Substitutions in an antibody Fv against a RelE/ParE family toxin

The target was a type II toxin-antitoxin system RelE/ParE family toxin from Chitinophagaceae.

Target sequence: MIYNVVFSDRSRKELEESWAWYEERQYGLGDRFSEAVINVIEQIETDPDKGLSRNTRFREAIVKTFPFLVIYRVDKQDKVIFIHSIFHSNRNPRGKYKV

Starting Fv, numbered sequentially along each chain: VH: EVQLVESGGGLVQPGGSLRLSCAASGFTVSKYDIHWVRQAPGKGLEWVASIDPKRGATYYADSVKGRFTISADTSKNTAYLQMNSLRAEDTAVYYCARPPVASSSSGPFPIYYWGQGTLVTVSS VL: DIQMTQSPSSLSASVGDRVTITCRASQSINDRLAWYQQKPGKAPKLLIYSASSLLSGVPSRFSGSRSGTDFTLTISSLQPEDFATYYCQQYYSDPLILTFGQGTKVEIK

Structure prediction before any mutation:
Amino acid sequence: MIYNVVFSDRSRKELEESWAWYEERQYGLGDRFSEAVINVIEQIETDPDKGLSRNTRFREAIVKTFPFLVIYRVDKQDKVIFIHSIFHSNRNPRGKYKV
Amino acid sequence: EVQLVESGGGLVQPGGSLRLSCAASGFTVSKYDIHWVRQAPGKGLEWVASIDPKRGATYYADSVKGRFTISADTSKNTAYLQMNSLRAEDTAVYYCARPPVASSSSGPFPIYYWGQGTLVTVSS
Amino acid sequence: DIQMTQSPSSLSASVGDRVTITCRASQSINDRLAWYQQKPGKAPKLLIYSASSLLSGVPSRFSGSRSGTDFTLTISSLQPEDFATYYCQQYYSDPLILTFGQGTKVEIK
């Protein structure tokens, strides 16, 4: 059974902004970025424990090719995966879990 | 390079049928939401239909429900708009369009890629 | 369904003028609003997403803002290439229902 995925307002904006940033650099690069992110999220849907557990609430999964992490949490009771952030690895790690 | 190319427009009588095609290149049609948006001569943009491959769902504007069907054929990398029971008010340029982000459970993103449009004229 | 009420339907302006176009949503859509520019015979072009984020390559004279359910597109100093029709569009709806405003035609005075 596949989990239901829900994006935070933060993660939605980060995906839009990062897509735009890559697309500005090269036509079609934004698409490659967003596809890599969605592929990781689809893997999380089928294996929610895939990501490294960082604390009691959050896990992190690496986006292939791009310097980003998908930061998420799992509600196994309601079968929901909450995407908290599409986090650029070069940003201050103190911002990973802010709401 | 992402491209969307519409075809199949033309002149048709009221009550007739027409199928529009949206040939995709540079991406896999089954990974993205695809939208049809129309524009009557001298008028504004009107959303018509969407296909959401992640959910396997289709959505229609009230003005076309029951008459139009959106679909996609992955083997041909093409989306379609089947238009039945055509009316004069369906006369428009029809665009197919795609958001920047692959289809996901989070809901829609803004449209970024547009085709050139194909004209449908419904007239006696 | 979410209704987008755009105003004005048309306006006349001179090069260098400040132009303001508004859209009001019939319910909260957070900041999930886009602005498009369309020139005659052409497909629309995305200018602004997330209410206020300028797409790369769009001139900085364009800006967007939000106050509750009211959204504004501003052109700070109108240029000859800005004479076009502008549309707002909500992308908040789940399911995938995308609603456009009626459009604002910006004409040379």
């Amino acid at each position: 059974m596949i989990y239901n995925v829900v994006f935070s307002d933060r993660s939605r904006k980060e995906l839009e902004e990062s897509w735009a940033w890559y697309e500005e650099r090269q036509y079609g690069l934004g698409d490659r970025f967003s596809e890599a992110v969605i592929n990781v999220i689809e893997q999380i849907e089928t294996d929610p424990d895939k990501g490294l557990s960082r604390n009691t609430r959050f896990r992190e999964a690496i986006v292939k090719t791009f310097p980003f992490l998908v930061i998420y949490r799992v509600d196994k009771q309601d079968k929901v995966i909450f995407i908290h952030s599409i986090f650029h690895s070069n940003r201050n790690p103190r911002g990973k879990y802010k709401v | 390079e992402v491209q969307l190319v519409e075809s199949g427009g033309g002149l048709v009588q009221p009550g007739g049928s027409l199928r529009l095609s949206c040939a995709a290149s540079g991406f896999t049609v089954s990974k993205y939401d695809i939208h049809w948006v129309r524009q009557a001569p001298g008028k504004g943009l009107e959303w018509v239909a969407s296909i959401d491959p992640k959910r396997g769902a289709t959505y229609y504007a009230d003005s076309v429900k029951g008459r139009f069907t959106i679909s996609a054929d992955t083997s041909k990398n093409t989306a379609y708009l089947q238009m039945n029971s055509l009316r004069a008010e369906d006369t428009a340029v029809y665009y197919c369009a795609r958001p920047p982000v692959a289809s996901s459970s989070s809901g829609p993103f803004p449209i970024y890629y547009w085709g050139q449009g194909t004209l449908v004229t419904v007239s006696s | 369904d979410i209704q987008m009420t755009q105003s004005p339907s048309s306006l006349s302006a001179s090069v260098g003028d400040r132009v303001t176009i508004t859209c009001r949503a019939s319910q909260s859509i957070n900041d999930r609003l886009a602005w498009y520019q369309q020139k005659p015979g052409k497909a629309p072009k995305l200018l602004i997403y997330s209410a206020s984020s300028l797409l790369s390559g769009v001139p900085s004279r364009f800006s967007g803002s939000r106050s509750g359910t009211d959204f504004t597109l501003t052109i700070s100093s109108l240029q000859p290439e800005d004479f076009a029709t502008y549309y707002c569009q909500q992308y908040y709806s789940d399911p995938l229902i995308l609603t456009f405003g009626q459009g604002t035609k910006v004409e040379i005075k």

All structures and binding outcomes were predictions from modeled interfaces, not measurements.

The first mutant carried light N30E and S50D. In the starting design, which served as the initial reference, light N30 grazed target D9 and light S50 hydrogen-bonded to target E16. With these substitutions, the binder was predicted to grip the target less well. Each new carboxylate lay beside an acidic target residue, suggesting repulsion, and light Y91 lost its hydrogen bond to E16.

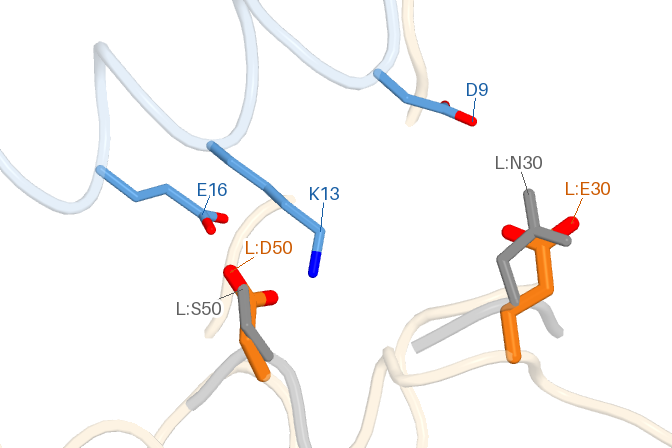
Light N30E and S50D near target D9, K13 and E16, with old side chains gray, new ones orange and target residues blue. Here and below, any dashes link polar atoms that lie close in one sampled model; the discussion ignores those that don't recur across predictions.

Heavy G107E and F109D replaced a glycine that brushed target R12 and a phenylalanine packed against target R12 and E16. Should both be made, recognition was expected to deteriorate sharply. No reliable bound arrangement emerged, so any explanation was tentative, but the pair removed an aromatic contact and brought negative charge toward E16.

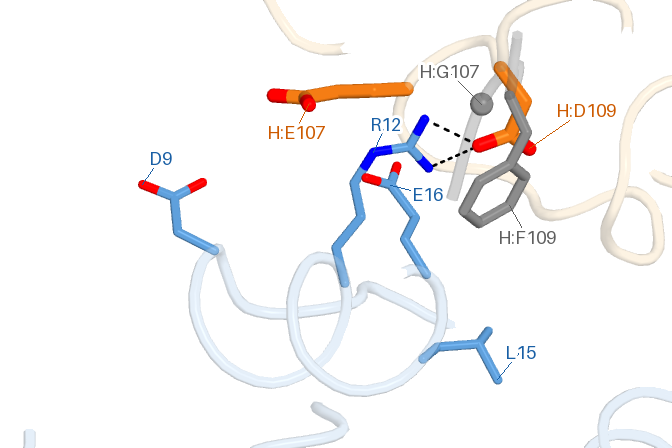
Heavy G107E and F109D near target D9, R12, L15 and E16.

Heavy S104P and light R32S were modeled next. Heavy S104 lay against target F7, while light R32 formed a salt bridge with target D9 and packed against the similarly charged R12. The pair appeared to impair predicted binding. Proline still met F7, but the light-chain serine scarcely reached R12. Lost contact or a stiffer heavy loop could have been responsible.

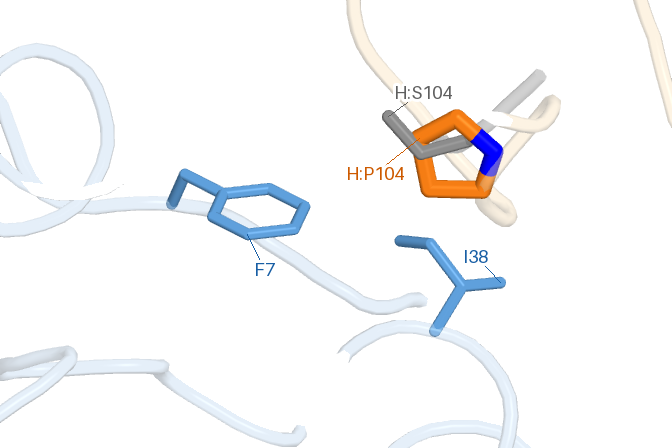
Heavy S104P near target F7 and I38.

Heavy S104P, again at target F7, was then paired with light D31P, which replaced the salt-bridge partner of target K13. Computed grip on the target was poorer. F7 packing persisted, but light P31 had no lasting contact and light S50 lost its hydrogen bond to target E16. The missing salt bridge was a plausible cause, although either proline might have contributed.

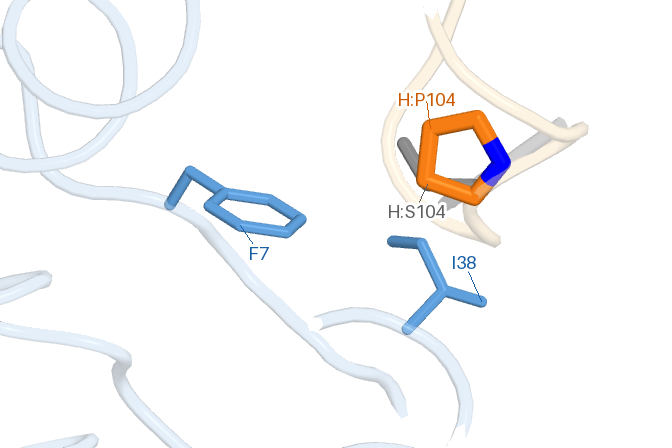
Heavy S104P beside target F7 and I38.

Heavy V101S altered a valine packed against target L15 and I38. Recognition was predicted to deteriorate. Serine only grazed target S34 and I38, and heavy P108 lost its backbone hydrogen bond to target R12. This single substitution suggested that the hydrophobic patch on the target helices needed a nonpolar partner.

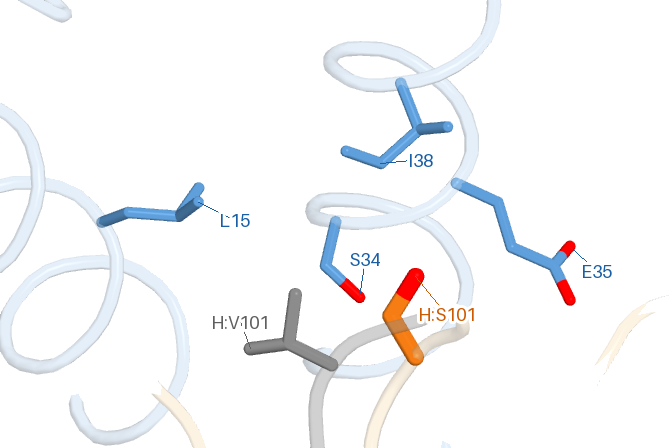
Heavy V101S near target L15, S34, E35 and I38.

The next mutant combined heavy Y32D with light L55I. The tyrosine had packed against and hydrogen-bonded to target E35, and the leucine rested on target W19. In the model, the pair weakened binding. Aspartate made no stable contact, isoleucine hardly reached W19, and heavy P100 and P108 lost backbone hydrogen bonds. A short acid probably suited the E35 region poorly, though both sites lost packing.

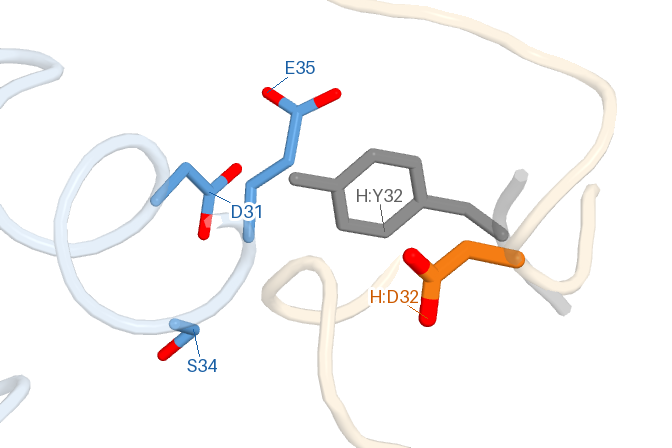
Heavy Y32D near target D31, S34 and E35.

Heavy F109S and light S56M changed residues that lay against target R12 and E16, and against target E24, respectively. With both, the binder was expected to hold the target less firmly. Methionine kept the E24 contact, whereas the new serine only skimmed E16, and light Y91 lost its hydrogen bond there. Removal of the aromatic ring seemed the likelier cause.

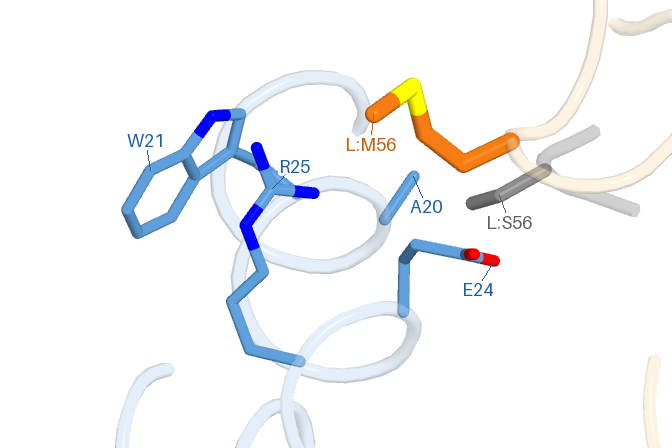
Light S56M near target A20, W21, E24 and R25.

Heavy S103T and Y112P replaced a serine at the edge of target I38 and a tyrosine packed on target W19 and E23. Should they be made, predicted recognition would continue about unaltered. Threonine had no persistent contact, while proline retained W19, which heavy Y113 now also met. The E23 contact was apparently dispensable or compensated. The reference remained the starting design.

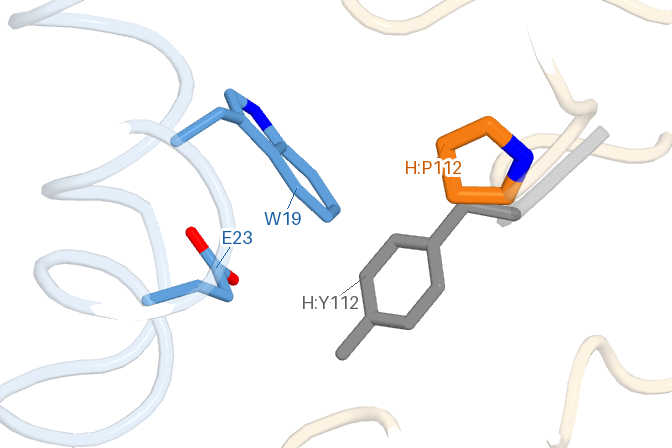
Heavy Y112P near target W19 and E23.

Heavy S104T and light R32Q revisited the serine on target F7 and the arginine that bridged to target D9 and lay against R12. The pair appeared to enhance modeled binding and became the reference. Threonine reached both F7 and target I38, plausibly through its added methyl group. Glutamine gave up the salt bridge but kept the R12 packing that serine had largely lost, without arginine's like charge. Their separate contributions were unresolved.

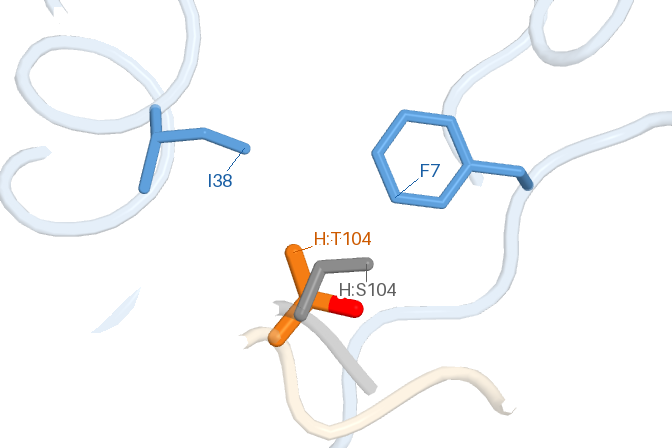
Heavy S104T near target F7 and I38.

Heavy P100L changed a proline that packed on target W19 and made a backbone hydrogen bond to target S34. With it, the binder was predicted to grip better, and it was carried forward. Leucine packed against target E16 and W19, and its backbone hydrogen-bonded to W19. Heavy V101 shifted from target I38 toward W19 and S34, and heavy K31 gained a salt bridge to target E35. A larger side chain and freer backbone probably improved the loop's fit.

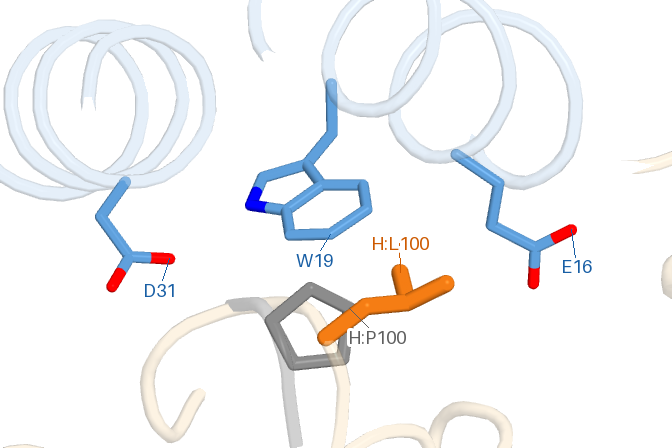
Heavy P100L near target E16, W19 and D31.

Heavy R98N and light S56Y replaced the salt-bridge partner of target D31 and a serine that touched and hydrogen-bonded to target E24. Recognition was expected to deteriorate markedly. Tyrosine lay against target E23 and E24 without that hydrogen bond, and asparagine had no steady partner. Loss of the charge pair was the likelier cause, although it was not isolated.

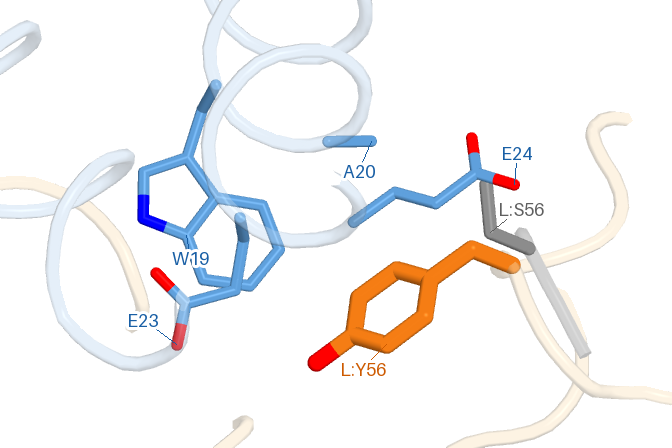
Light S56Y near target W19, A20, E23 and E24.

Modeled next were heavy P99G, at a position without stable target contact, and heavy Y112L, at a residue resting on target W19. Together they enhanced predicted binding and entered the reference. Glycine likewise made no lasting contact and leucine kept W19, while heavy A102 gained packing on target S34 and E35. The direct contacts did not explain the gain, which may have come from the loop settling differently.

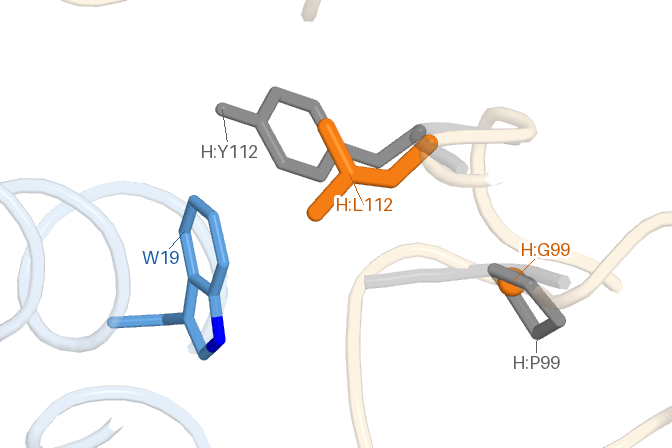
Heavy P99G and Y112L with target W19.

Light Y49L altered a framework tyrosine packed against target E16. With this substitution, computed grip was weaker. Leucine touched both E16 and target W19, but heavy L100 lost its backbone hydrogen bond to W19 and heavy V101 left target L15. The added contact may have come at the cost of disturbing the neighboring heavy loop.

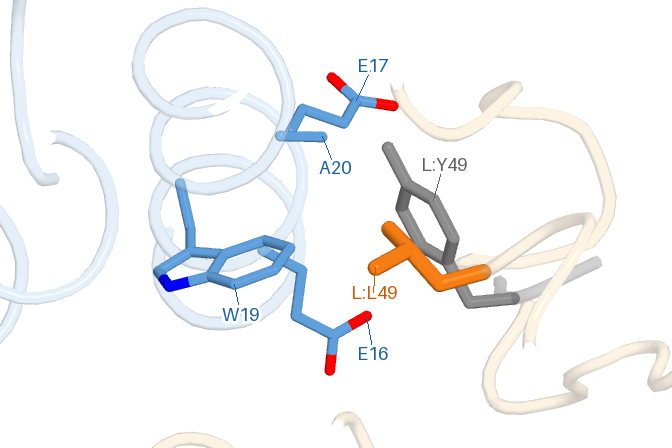
Light Y49L near target E16, E17, W19 and A20.

Heavy A102V and light Q32L followed. The alanine had packed on target S34, E35 and I38, with a backbone hydrogen bond to S34, and the glutamine lay against target R12. Should both be made, recognition was predicted to decline. Valine kept the packing but not the hydrogen bond, leucine scarcely met R12, and heavy T104 lost target I38. Crowding at heavy 102 and lost R12 contact were both plausible causes.

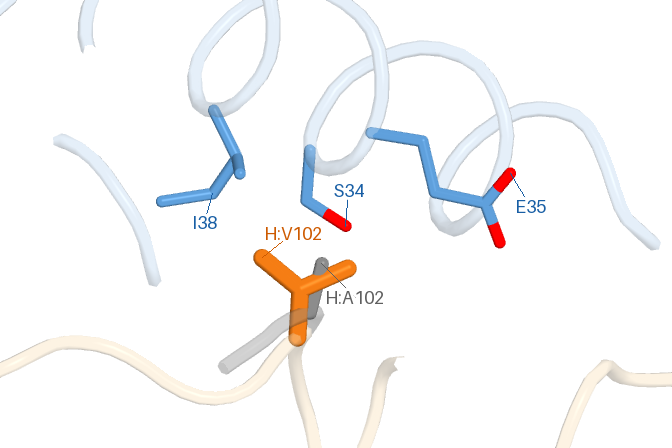
Heavy A102V near target S34, E35 and I38.

Heavy R55W and A102N replaced an arginine hydrogen-bonded to the backbone of target Y3 and the same alanine on target S34, E35 and I38. The pair appeared to impair modeled binding severely. Neither new residue held a contact, and heavy L100 lost its hydrogen bond to target W19. As with valine, a larger residue at heavy 102 may have fitted poorly, though the lost arginine could also have mattered.

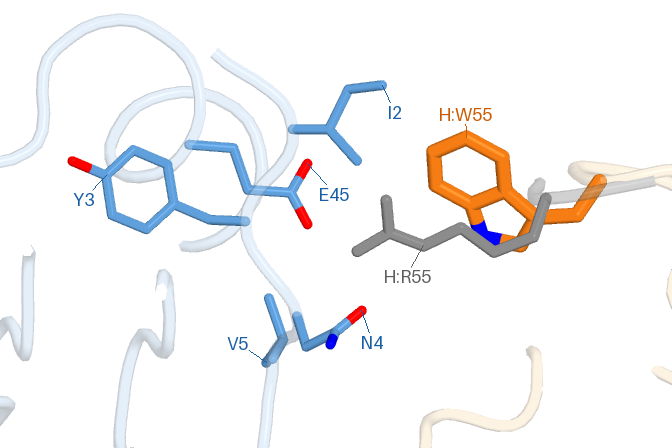
Heavy R55W near target I2, Y3, N4, V5 and E45.

Heavy Y32K and R98D changed the tyrosine bound to target E35 and the arginine paired with target D31. With these, the binder was predicted to grip far less well. Lysine took over the salt bridge to target D31, but the new aspartate lay close to that same acid, and heavy K31 lost its bridge to E35. Repulsion and lost tyrosine contacts probably outweighed the replacement charge pair.

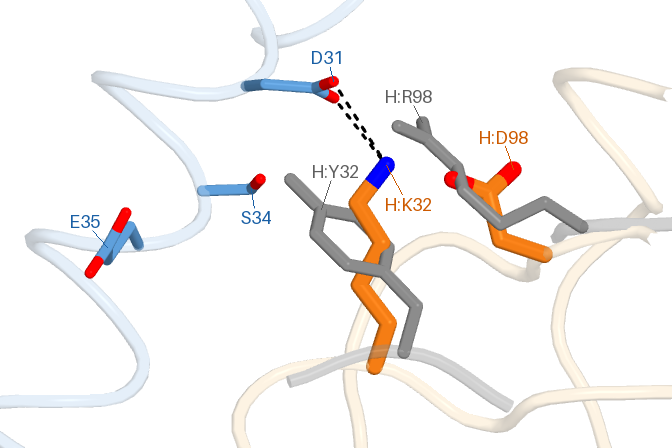
Heavy Y32K and R98D near target D31, S34 and E35.

Heavy L100A and T104S shortened the leucine on target E16 and W19 and the threonine on target F7 and I38. Recognition was expected to deteriorate. Alanine made no sustained contact, serine packed on target V5 instead, and heavy V101 lost target L15 and W19. The result was consistent with a need for nonpolar bulk at one or both positions.

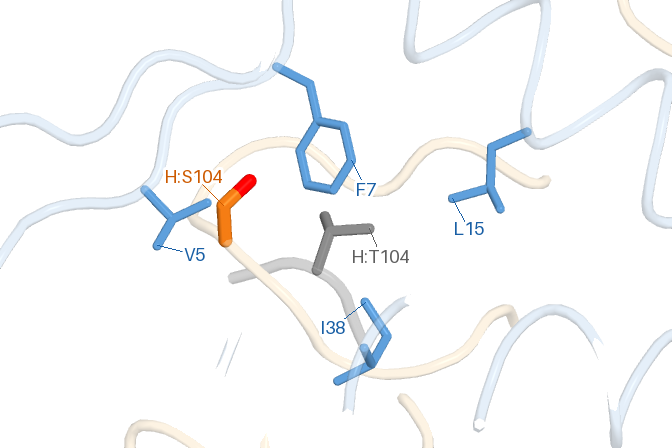
Heavy T104S near target V5, F7, L15 and I38.

The best design overall carried heavy P99G, P100L, S104T and Y112L with light R32Q. It was predicted to bind far better than the starting Fv, with a confidently modeled interface.

Final sequence: VH: EVQLVESGGGLVQPGGSLRLSCAASGFTVSKYDIHWVRQAPGKGLEWVASIDPKRGATYYADSVKGRFTISADTSKNTAYLQMNSLRAEDTAVYYCARGLVASTSSGPFPILYWGQGTLVTVSS VL: DIQMTQSPSSLSASVGDRVTITCRASQSINDQLAWYQQKPGKAPKLLIYSASSLLSGVPSRFSGSRSGTDFTLTISSLQPEDFATYYCQQYYSDPLILTFGQGTKVEIK

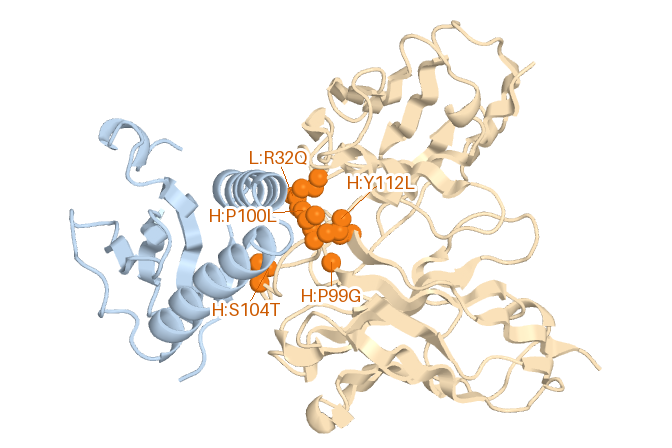
The final complex, with the target pale blue, the binder pale orange and side chains differing from the start as orange spheres.

Overall, the predictions favored nonpolar coverage of target F7, L15, W19 and I38, mainly by the third heavy-chain binding loop. The clearest evidence, from single substitutions, supported leucine at heavy 100, valine at heavy 101 and tyrosine at light 49. Paired substitutions suggested a small alanine at heavy 102, threonine at heavy 104, an aromatic ring at heavy 109, and glycine at heavy 99 together with leucine at heavy 112.

Around this core, the models favored matched polar partners: heavy R98 for target D31, heavy K31 and Y32 for target E35, heavy R55 for the target Y3 backbone, light D31 for target K13, and neutral light Q32 against target R12. They argued against placing acids beside target D9, E16, D31 or E35, shrinking the core hydrophobic side chains, enlarging heavy A102 and, above all, combinations that removed heavy R98.